Biochemist: The target is the small ribosomal subunit protein uS8c from flowering plants: MGKDIIAYLITSIRNAGMDKKIKTIKIKESFINQNIVKLLVREGFLKNVRKHYENTNKYLILTMRHDQVKNMNLKLISRPSVRIYSGYKKIPCILGGIGVAIVSTSRGLMTGREAIIKRIGGEILFYIW

The starting binder is an antibody Fv, numbered sequentially along each chain: VH: EVQLVESGGGLVKPGGSLKLSCTASGFTFSDYNMSWVRQTPEKRLEWVAFINRYGSSAYYPDTVKGRFTISRDNAENTLYLQMSSLKSEDTAIYYCARRGPYYGDYWGLGTTLTVSS VL: DIQMTQSPSSLSASLGGRVTITCKASQDILDMLAWYQHKPGKGPRLLIHYADTLQPGIPSRFSGSGSGRDYSFSISNLEPEDVATYYCLQISGDASFGAGTKLELK

This is the structural model for those sequences.
């Protein structure tokens, strides 16, 4: 997948997380972005996601969770020039278990914990904590 | 097998407090986010609390925010819901639910809270 | 904030028949929709997730479809054990349920 798409998404979320005045962010829709964001909503890092159209362009609107005190950190792991793969037994435990690895597997996008439970390895996209 | 057992329901006066418990077995409790969901007398289902698997983040709908507190003890495989300033509209069957996304989402049998004078 | 309009509120059908229940969301929920079966004295049972994916162990006579705001759930070859109340649930934001559909057999 394009590094620019995931890197832009991660940067956008990180910047919005640091500025409590930013309630929502708009990103271009893509298959990978939609699946990442759906996973982040499921895991409680984002409040919601919805589709938005402007002319022929498709976007995702992400609503931030600013009503809880927490720092949200994101670190890109896999890059186009250096893809990082892991077997399920070697998926790292992020920050003593408080972080989440986002993994692309043959069965779809999932957390590192889910990949371990399902005994499936994949490409580690980024960490979020 | 996955089991979730709720307890602590009862009859409480308006303005009162009550703490619900849910004991988990048959899975690694600390791997899963958890929720409380209630069924009203009108048979509507409403989520009332979410807690991440670490216990570090919790979220509530506006209807209970400030009155309900979800917590967990991963060492004891137990989920809690502390409820205060109870209102008659809080009368419901309260279910403990393992928050898998769309599968592995198991629920207990529920415990009944009645808020009545 | 996302409202789920579920219909019908109740229905009655014959053994071996087919029923369809619908849910309409107030906004696009990106297929983040589940269907539950709830019987008195038991906890709700997950049947379908991501709009159309059967939970393991659920008979294939249960099915789901839809996208965007409009979703459907069907039961074919109705059996006596299917008597229950069925609910849709969205999780594209803070979770919200449809009002439920009570299924009875004639």
């Amino acid at each position: 997948m394009g590094k620019d798409i995931i890197a832009y998404l991660i940067t956008s979320i990180r910047n919005a997380g640091m500025d409590k005045k930013i309630k929502t962010i708009k990103i271009k829709e893509s298959f990978i972005n939609q699946n990442i964001v759906k996973l982040l909503v499921r895991e409680g890092f984002l409040k919601n996601v919805r589709k938005h159209y402007e002319n022929t362009n498709k976007y995702l609107i992400l609503t931030m969770r600013h009503d809880q005190v927490k720092n949200m950190n994101l670190k890109l792991i896999s890059r186009p020039s250096v893809r990082i793969y892991s077997g399920y037994k070697k998926i790292p435990c992020i920050l003593g278990g408080i972080g989440v690895a986002i993994v692309s597997t043959s069965r779809g996008l999932m957390t590192g914990r889910e990949a371990i439970i399902k005994r499936i390895g994949g490409e580690i996209l980024f960490y979020i904590w | 097998e996955v089991q979730l057992v709720e307890s602590g329901g009862g009859l409480v006066k308006p303005g009162g407090s009550l703490k619900l418990s849910c004991t988990a077995s048959g899975f690694t409790f600390s791997d899963y986010n958890m929720s409380w969901v209630r069924q009203t007398p009108e048979k509507r289902l409403e989520w009332v609390a979410f807690i991440n698997r670490y216990g570090s983040s919790a979220y509530y709908p506006d209807t209970v925010k400030g009155r309900f507190t979800i917590s967990r003890d991963n060492a004891e495989n137990t989920l809690y819901l502390q409820m205060s300033s109870l209102k008659s509209e809080d009368t419901a069957i309260y279910y403990c639910a393992r928050r898998g996304p769309y599968y592995g989402d198991y629920w207990g049998l529920g415990t009944t809270l009645t808020v009545s004078s | 904030d996302i409202q789920m309009t579920q219909s019908p509120s109740s229905l009655s059908a014959s053994l071996g028949g087919r029923v369809t229940i619908t849910c309409k969301a107030s906004q696009d929920i990106l297929d983040m929709l589940a269907w539950y079966q709830h019987k008195p004295g038991k906890g709700p049972r997950l049947l379908i997730h991501y709009a159309d994916t059967l939970q393991p162990g659920i008979p294939s006579r249960f099915s789901g479809s839809g996208s965007g705001r409009d979703y459907s759930f069907s039961i074919s070859n109705l059996e006596p054990e299917d008597v229950a109340t069925y609910y849709c649930l969205q999780i594209s934001g803070d979770a919200s349920f449809g009002a439920g559909t009570k299924l009875e057999l004639k």

Where do they meet?

Structural biologist: The structures and binding changes here are all computed, not measured. The heavy chain covers the target's helical residues E43 and R113 and its loops around G44, R65 and G97. The light chain lies against the target's helix at K38 and the strand from K47 to K51. Much of this surface is positively charged.

Biochemist: Should the first step, light D31Y, be considered a downgrade from the baseline?

Structural biologist: Yes, a large predicted downgrade. Light D31, in CDR-L1, only grazes the target's K38, and with tyrosine the antibody has no reliable placement. Trading a small acid for a bulky ring beside a lysine may be costly, though so faint a contact hardly explains the size of the loss.

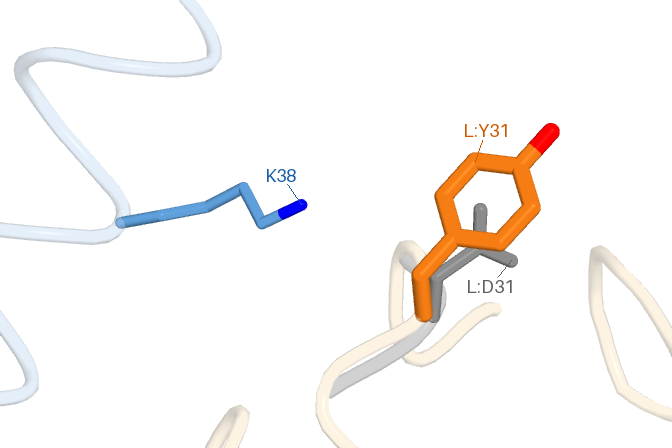
Light D31Y laid onto the earlier design's pose near target K38, with the old side chain gray, the new one orange and target residues blue. These views use one predicted model apiece and draw its polar contacts as dashes; a bond that most other predictions lack is treated as absent in the text.

Biochemist: What's the binding outcome of light D28R?

Structural biologist: A predicted reduction. Both side chains rest against the target's K51, and light Q27 and S92 even gain hydrogen bonds to the target's strand. I suspect a positive charge is unwelcome so near the target's R50 and K51.

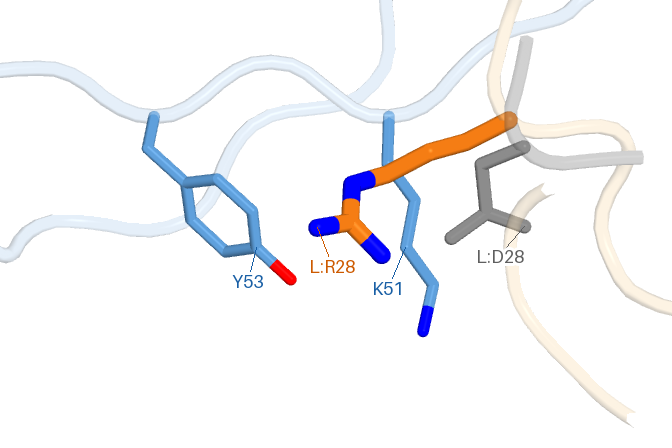
Light D28R with target K51 and Y53.

Biochemist: Is the interaction likely to be reinforced by light S92Y?

Structural biologist: No, it is predicted to be badly undermined. Light S92, in CDR-L3, makes a backbone-to-backbone hydrogen bond with the target's V49, while the variant finds no dependable binding position. Backbone pairing requires a close approach, which a tyrosine ring may obstruct.

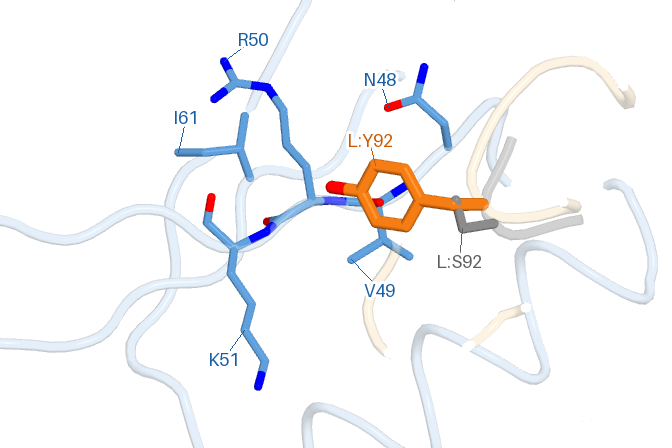
Light S92Y laid onto the earlier design's pose, with target N48, V49, R50, K51 and I61.

Biochemist: What does heavy P101K do to affinity?

Structural biologist: It reduces it, in the prediction. The CDR-H3 proline just brushes the target's R42 and E114. Lysine gains a hydrogen bond from its backbone to R42 but brings its charge close to the target's K118. That repulsion, or the loss of proline's rigidity, may outweigh the bond.

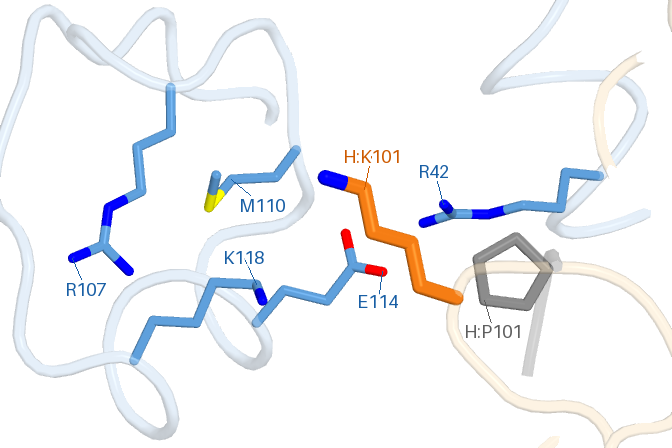
Heavy P101K with target R42, R107, M110, E114 and K118.

Biochemist: Would heavy Y54W set this binder back?

Structural biologist: No, predicted binding improves. The CDR-H2 tyrosine lies against the target's G97 and I98 and hydrogen-bonds to the backbone of G97 and G99. Tryptophan keeps the G97 bond and extends its packing to G99 and V100. Glycines leave backbone exposed for a flat ring to cover, so more nonpolar contact may be the benefit. Heavy W54 joins the baseline.

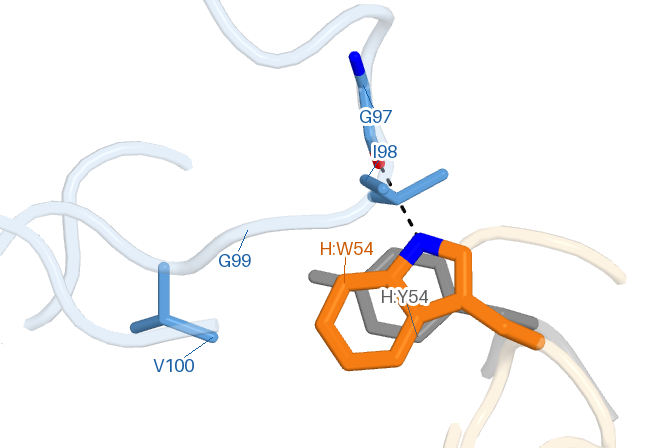
Heavy Y54W with target G97, I98, G99 and V100.

Biochemist: How would you evaluate the effect of heavy A58Q?

Structural biologist: No discernible effect on predicted affinity. The backbone of heavy A58 hydrogen-bonds to the target's Q68, whereas glutamine makes no lasting contact. That bond seems dispensable, but with nothing gained, alanine stays.

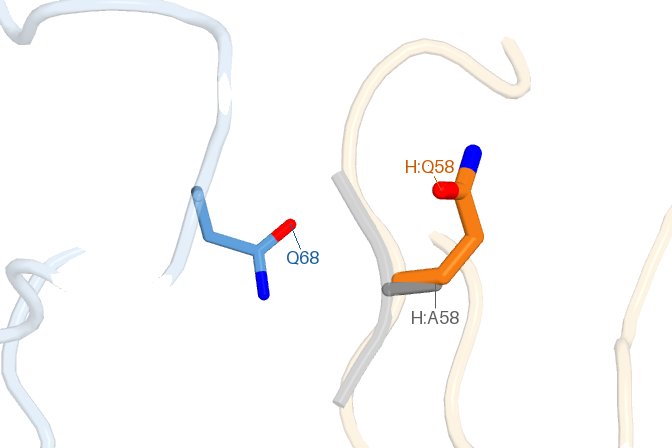
Heavy A58Q with target Q68.

Biochemist: The next step combines heavy Y59R and Y102W with light Y50F and G93A. Is that a downgrade?

Structural biologist: Yes, a severe one by prediction, with no trustworthy binding arrangement. In the baseline, heavy Y59 leans on the target's R65 and Q68. The rest make only glancing contacts with the target: heavy Y102 with R42 and K118, light Y50 with R42, and light G93 with K47 and N48. An arginine facing R65 could be repelled, but no single swap can take the blame.

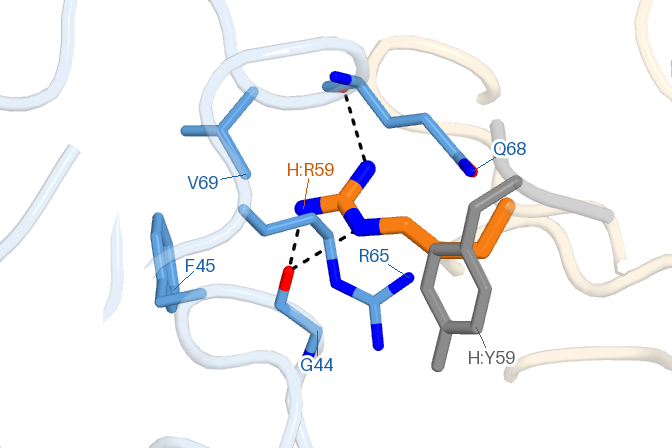
Heavy Y59R with target G44, F45, R65, Q68 and V69.

Biochemist: What's the outcome of heavy Y32W, Y59N and R99I together with light D94N?

Structural biologist: A large reduction in predicted binding, and the complex cannot be placed with confidence. Heavy Y32 and R99 originally just skim the target's I117 and R42, respectively. The swaps also remove the heavy Y59 ring from the target's R65 and Q68, and the charge light D94 needs for its salt bridges to K47 and R65. Either loss could matter, but their effects are not separated.

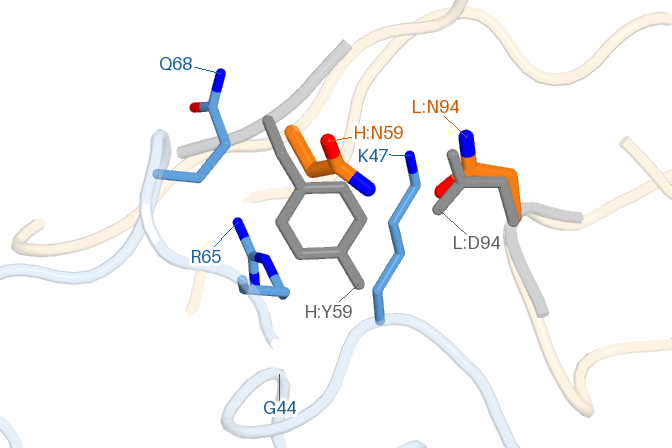
Heavy Y59N and light D94N with target G44, K47, R65 and Q68.

Biochemist: Is heavy N52R likely to reinforce the interaction?

Structural biologist: Yes, the prediction has it reinforced. The CDR-H2 asparagine makes no consistent contact. Arginine reaches the target's backbone at E43 and I98, hydrogen-bonding to both, and lies against F45, although heavy W54 loses its packing against G99 and V100. A long hydrogen-bond donor apparently suits this spot, where backbone carbonyls can receive it. Heavy R52 is carried forward.

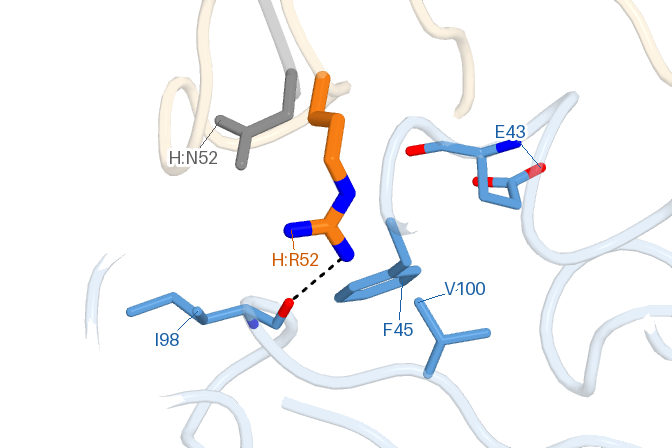
Heavy N52R with target E43, F45, I98 and V100.

Biochemist: What does light L30E do to affinity?

Structural biologist: It sharply reduces predicted affinity. Light L30 nestles among the target's Q34, K38, V49, R50 and K51, with its backbone hydrogen-bonded to K38. Glutamate yields no convincing docked structure. Despite the positive charges nearby, leucine probably fits against the greasy stems of those side chains, where burying a carboxylate would be expensive.

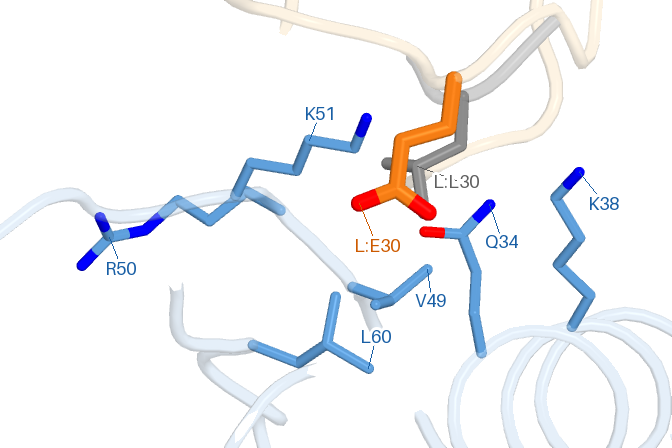
Light L30E laid onto the earlier design's pose, with target Q34, K38, V49, R50, K51 and L60.

Biochemist: Would heavy Y102F be a move backward?

Structural biologist: No, in the prediction it is more like standing still. Tyrosine grazes the target's K118 and phenylalanine grazes R42. The hydroxyl seems to contribute little, and the baseline keeps tyrosine.

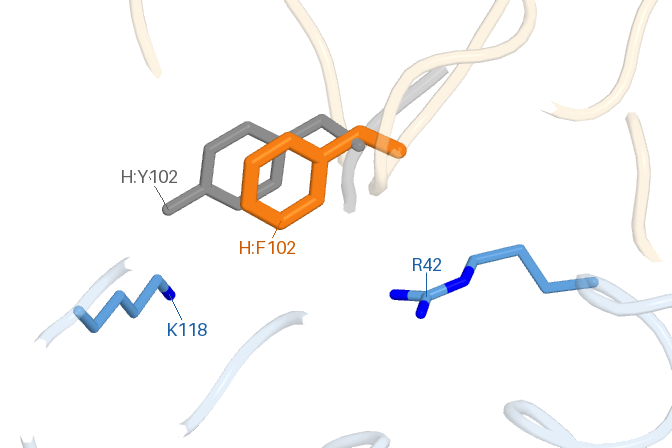
Heavy Y102F with target R42 and K118.

Biochemist: How do you evaluate heavy R53G, Y59F and Y102F combined with light Y50A?

Structural biologist: Predicted affinity increases, and all four swaps enter the baseline. Heavy R53 sits against the target's R113, like charge beside like, and glycine removes that contact. Heavy F59 gives up tyrosine's hydrogen bond to the target's G44 backbone but still covers G44 and R65, touching V69 instead of Q68. Heavy F102 now settles against the target's K38, L39 and R42, while light A50 loses a faint contact with K38.

Nearby, heavy R52 gains packing against the target's E43 and heavy W54 against R113. Relieved repulsion and a closer fit are plausible causes, but the credit belongs to the group. Heavy Y102F alone makes no difference, and the others are not isolated.

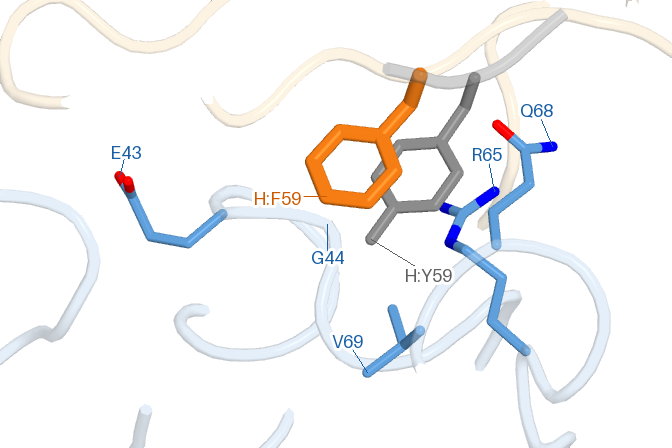
Heavy Y59F with target E43, G44, R65, Q68 and V69.

Biochemist: Should light D94E be considered a downgrade?

Structural biologist: Yes, a predicted downgrade. The CDR-L3 aspartate forms salt bridges with the target's K47 and R65 and pairs its backbone with that of K47. Glutamate keeps the R65 bridge but merely rests against K47. Heavy R52 also loses its hold on the target's E43, and heavy F102 on K38. The charge is unchanged, so the extra length probably disturbs the geometry.

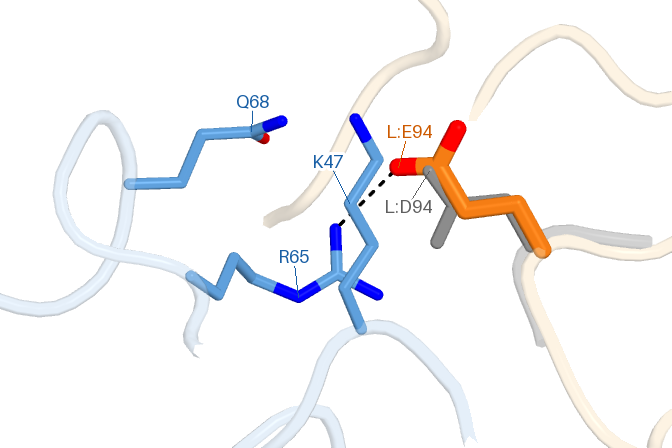
Light D94E with target K47, R65 and Q68.

Biochemist: What's the binding outcome of heavy W54F?

Structural biologist: No meaningful shift is predicted. Tryptophan by now lies against the target's G97 and R113, and phenylalanine keeps both while adding G96. Either ring seems adequate in this setting, and tryptophan stays.

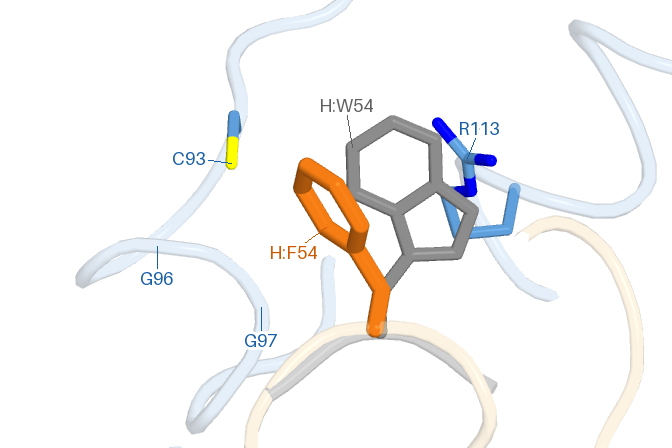
Heavy W54F with target C93, G96, G97 and R113.

Biochemist: Is light D28S likely to reinforce the interaction?

Structural biologist: No, predicted binding is left about as it is. Aspartate rests against the target's K51, while serine hydrogen-bonds to its backbone, and heavy R52 loses its bond to the target's E43. Together with the arginine result, this suggests the position needs no negative charge but dislikes a long, positive side chain. Aspartate remains.

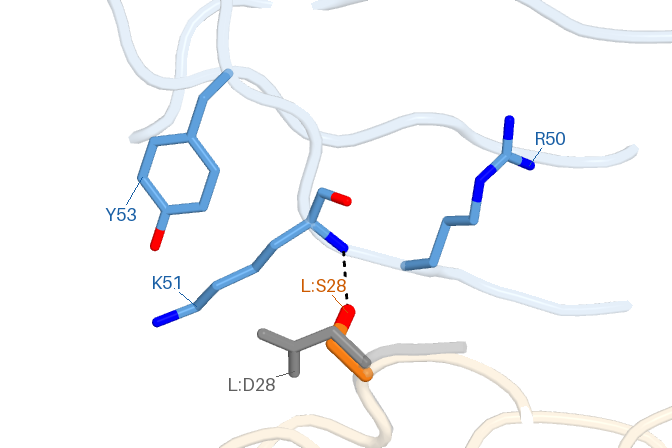
Light D28S with target R50, K51 and Y53.

Biochemist: What does heavy F50N do to affinity?

Structural biologist: It leaves predicted affinity essentially alone. The phenylalanine only skims the target's R42 and E43, and asparagine makes no persistent contact. Light Q27 loses a hydrogen bond to the target's V49 backbone, at no evident cost. Heavy F50 is retained.

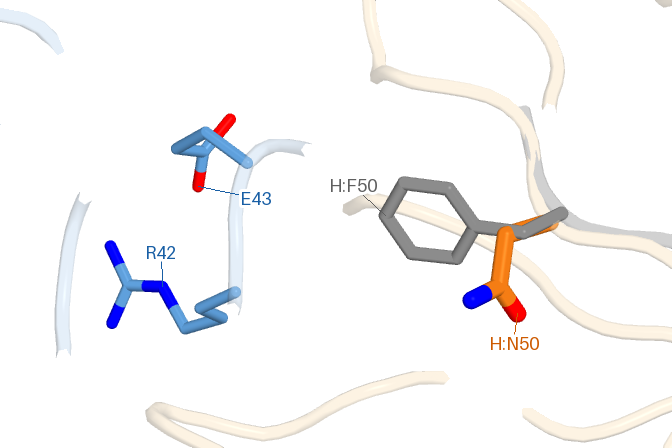
Heavy F50N with target R42 and E43.

Biochemist: Which design comes out best overall?

Structural biologist: The one carrying heavy N52R, R53G, Y54W, Y59F and Y102F with light Y50A. It is predicted to bind far better than the start, with a confidently modelled interface: VH: EVQLVESGGGLVKPGGSLKLSCTASGFTFSDYNMSWVRQTPEKRLEWVAFIRGWGSSAFYPDTVKGRFTISRDNAENTLYLQMSSLKSEDTAIYYCARRGPFYGDYWGLGTTLTVSS VL: DIQMTQSPSSLSASLGGRVTITCKASQDILDMLAWYQHKPGKGPRLLIHAADTLQPGIPSRFSGSGSGRDYSFSISNLEPEDVATYYCLQISGDASFGAGTKLELK

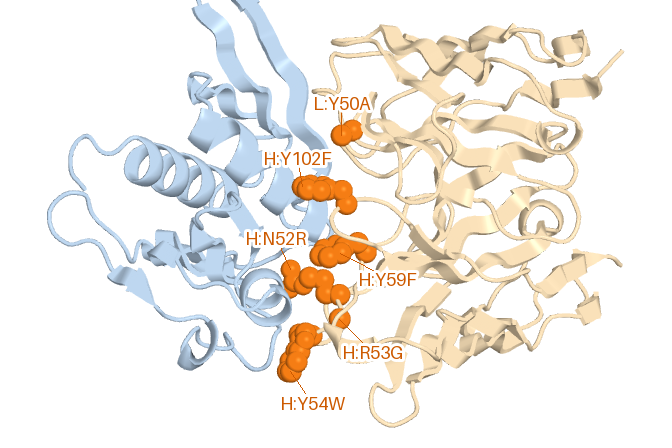
The whole final complex, with the target pale blue, the binder pale orange and side chains that differ from the start as orange spheres.

Biochemist: So what does this target want from a binder?

Structural biologist: On the light chain, the predictions favor a hydrophobic leucine at 30 between the target's helix and strand, a small serine at 92 pairing with V49, and a short aspartate at 94 bridging K47 and R65.

On the heavy chain, they favor arginine at 52 reaching the target's backbone at E43 and I98, and tryptophan or phenylalanine at 54 beside G97. Phenylalanines at heavy 59 and 102, with small residues at heavy 53 and light 50, are supported only as a set. Heavy D31 and K65 form modelled salt bridges to the target's R113 and D67, though neither is varied.

The predictions argue against tyrosine at light 31 or 92, glutamate at light 30 or 94, and positive charge at light 28 or heavy 101, next to the target's lysines. Even on this basic surface, they favor a charge only where the side chain's length and surroundings suit it.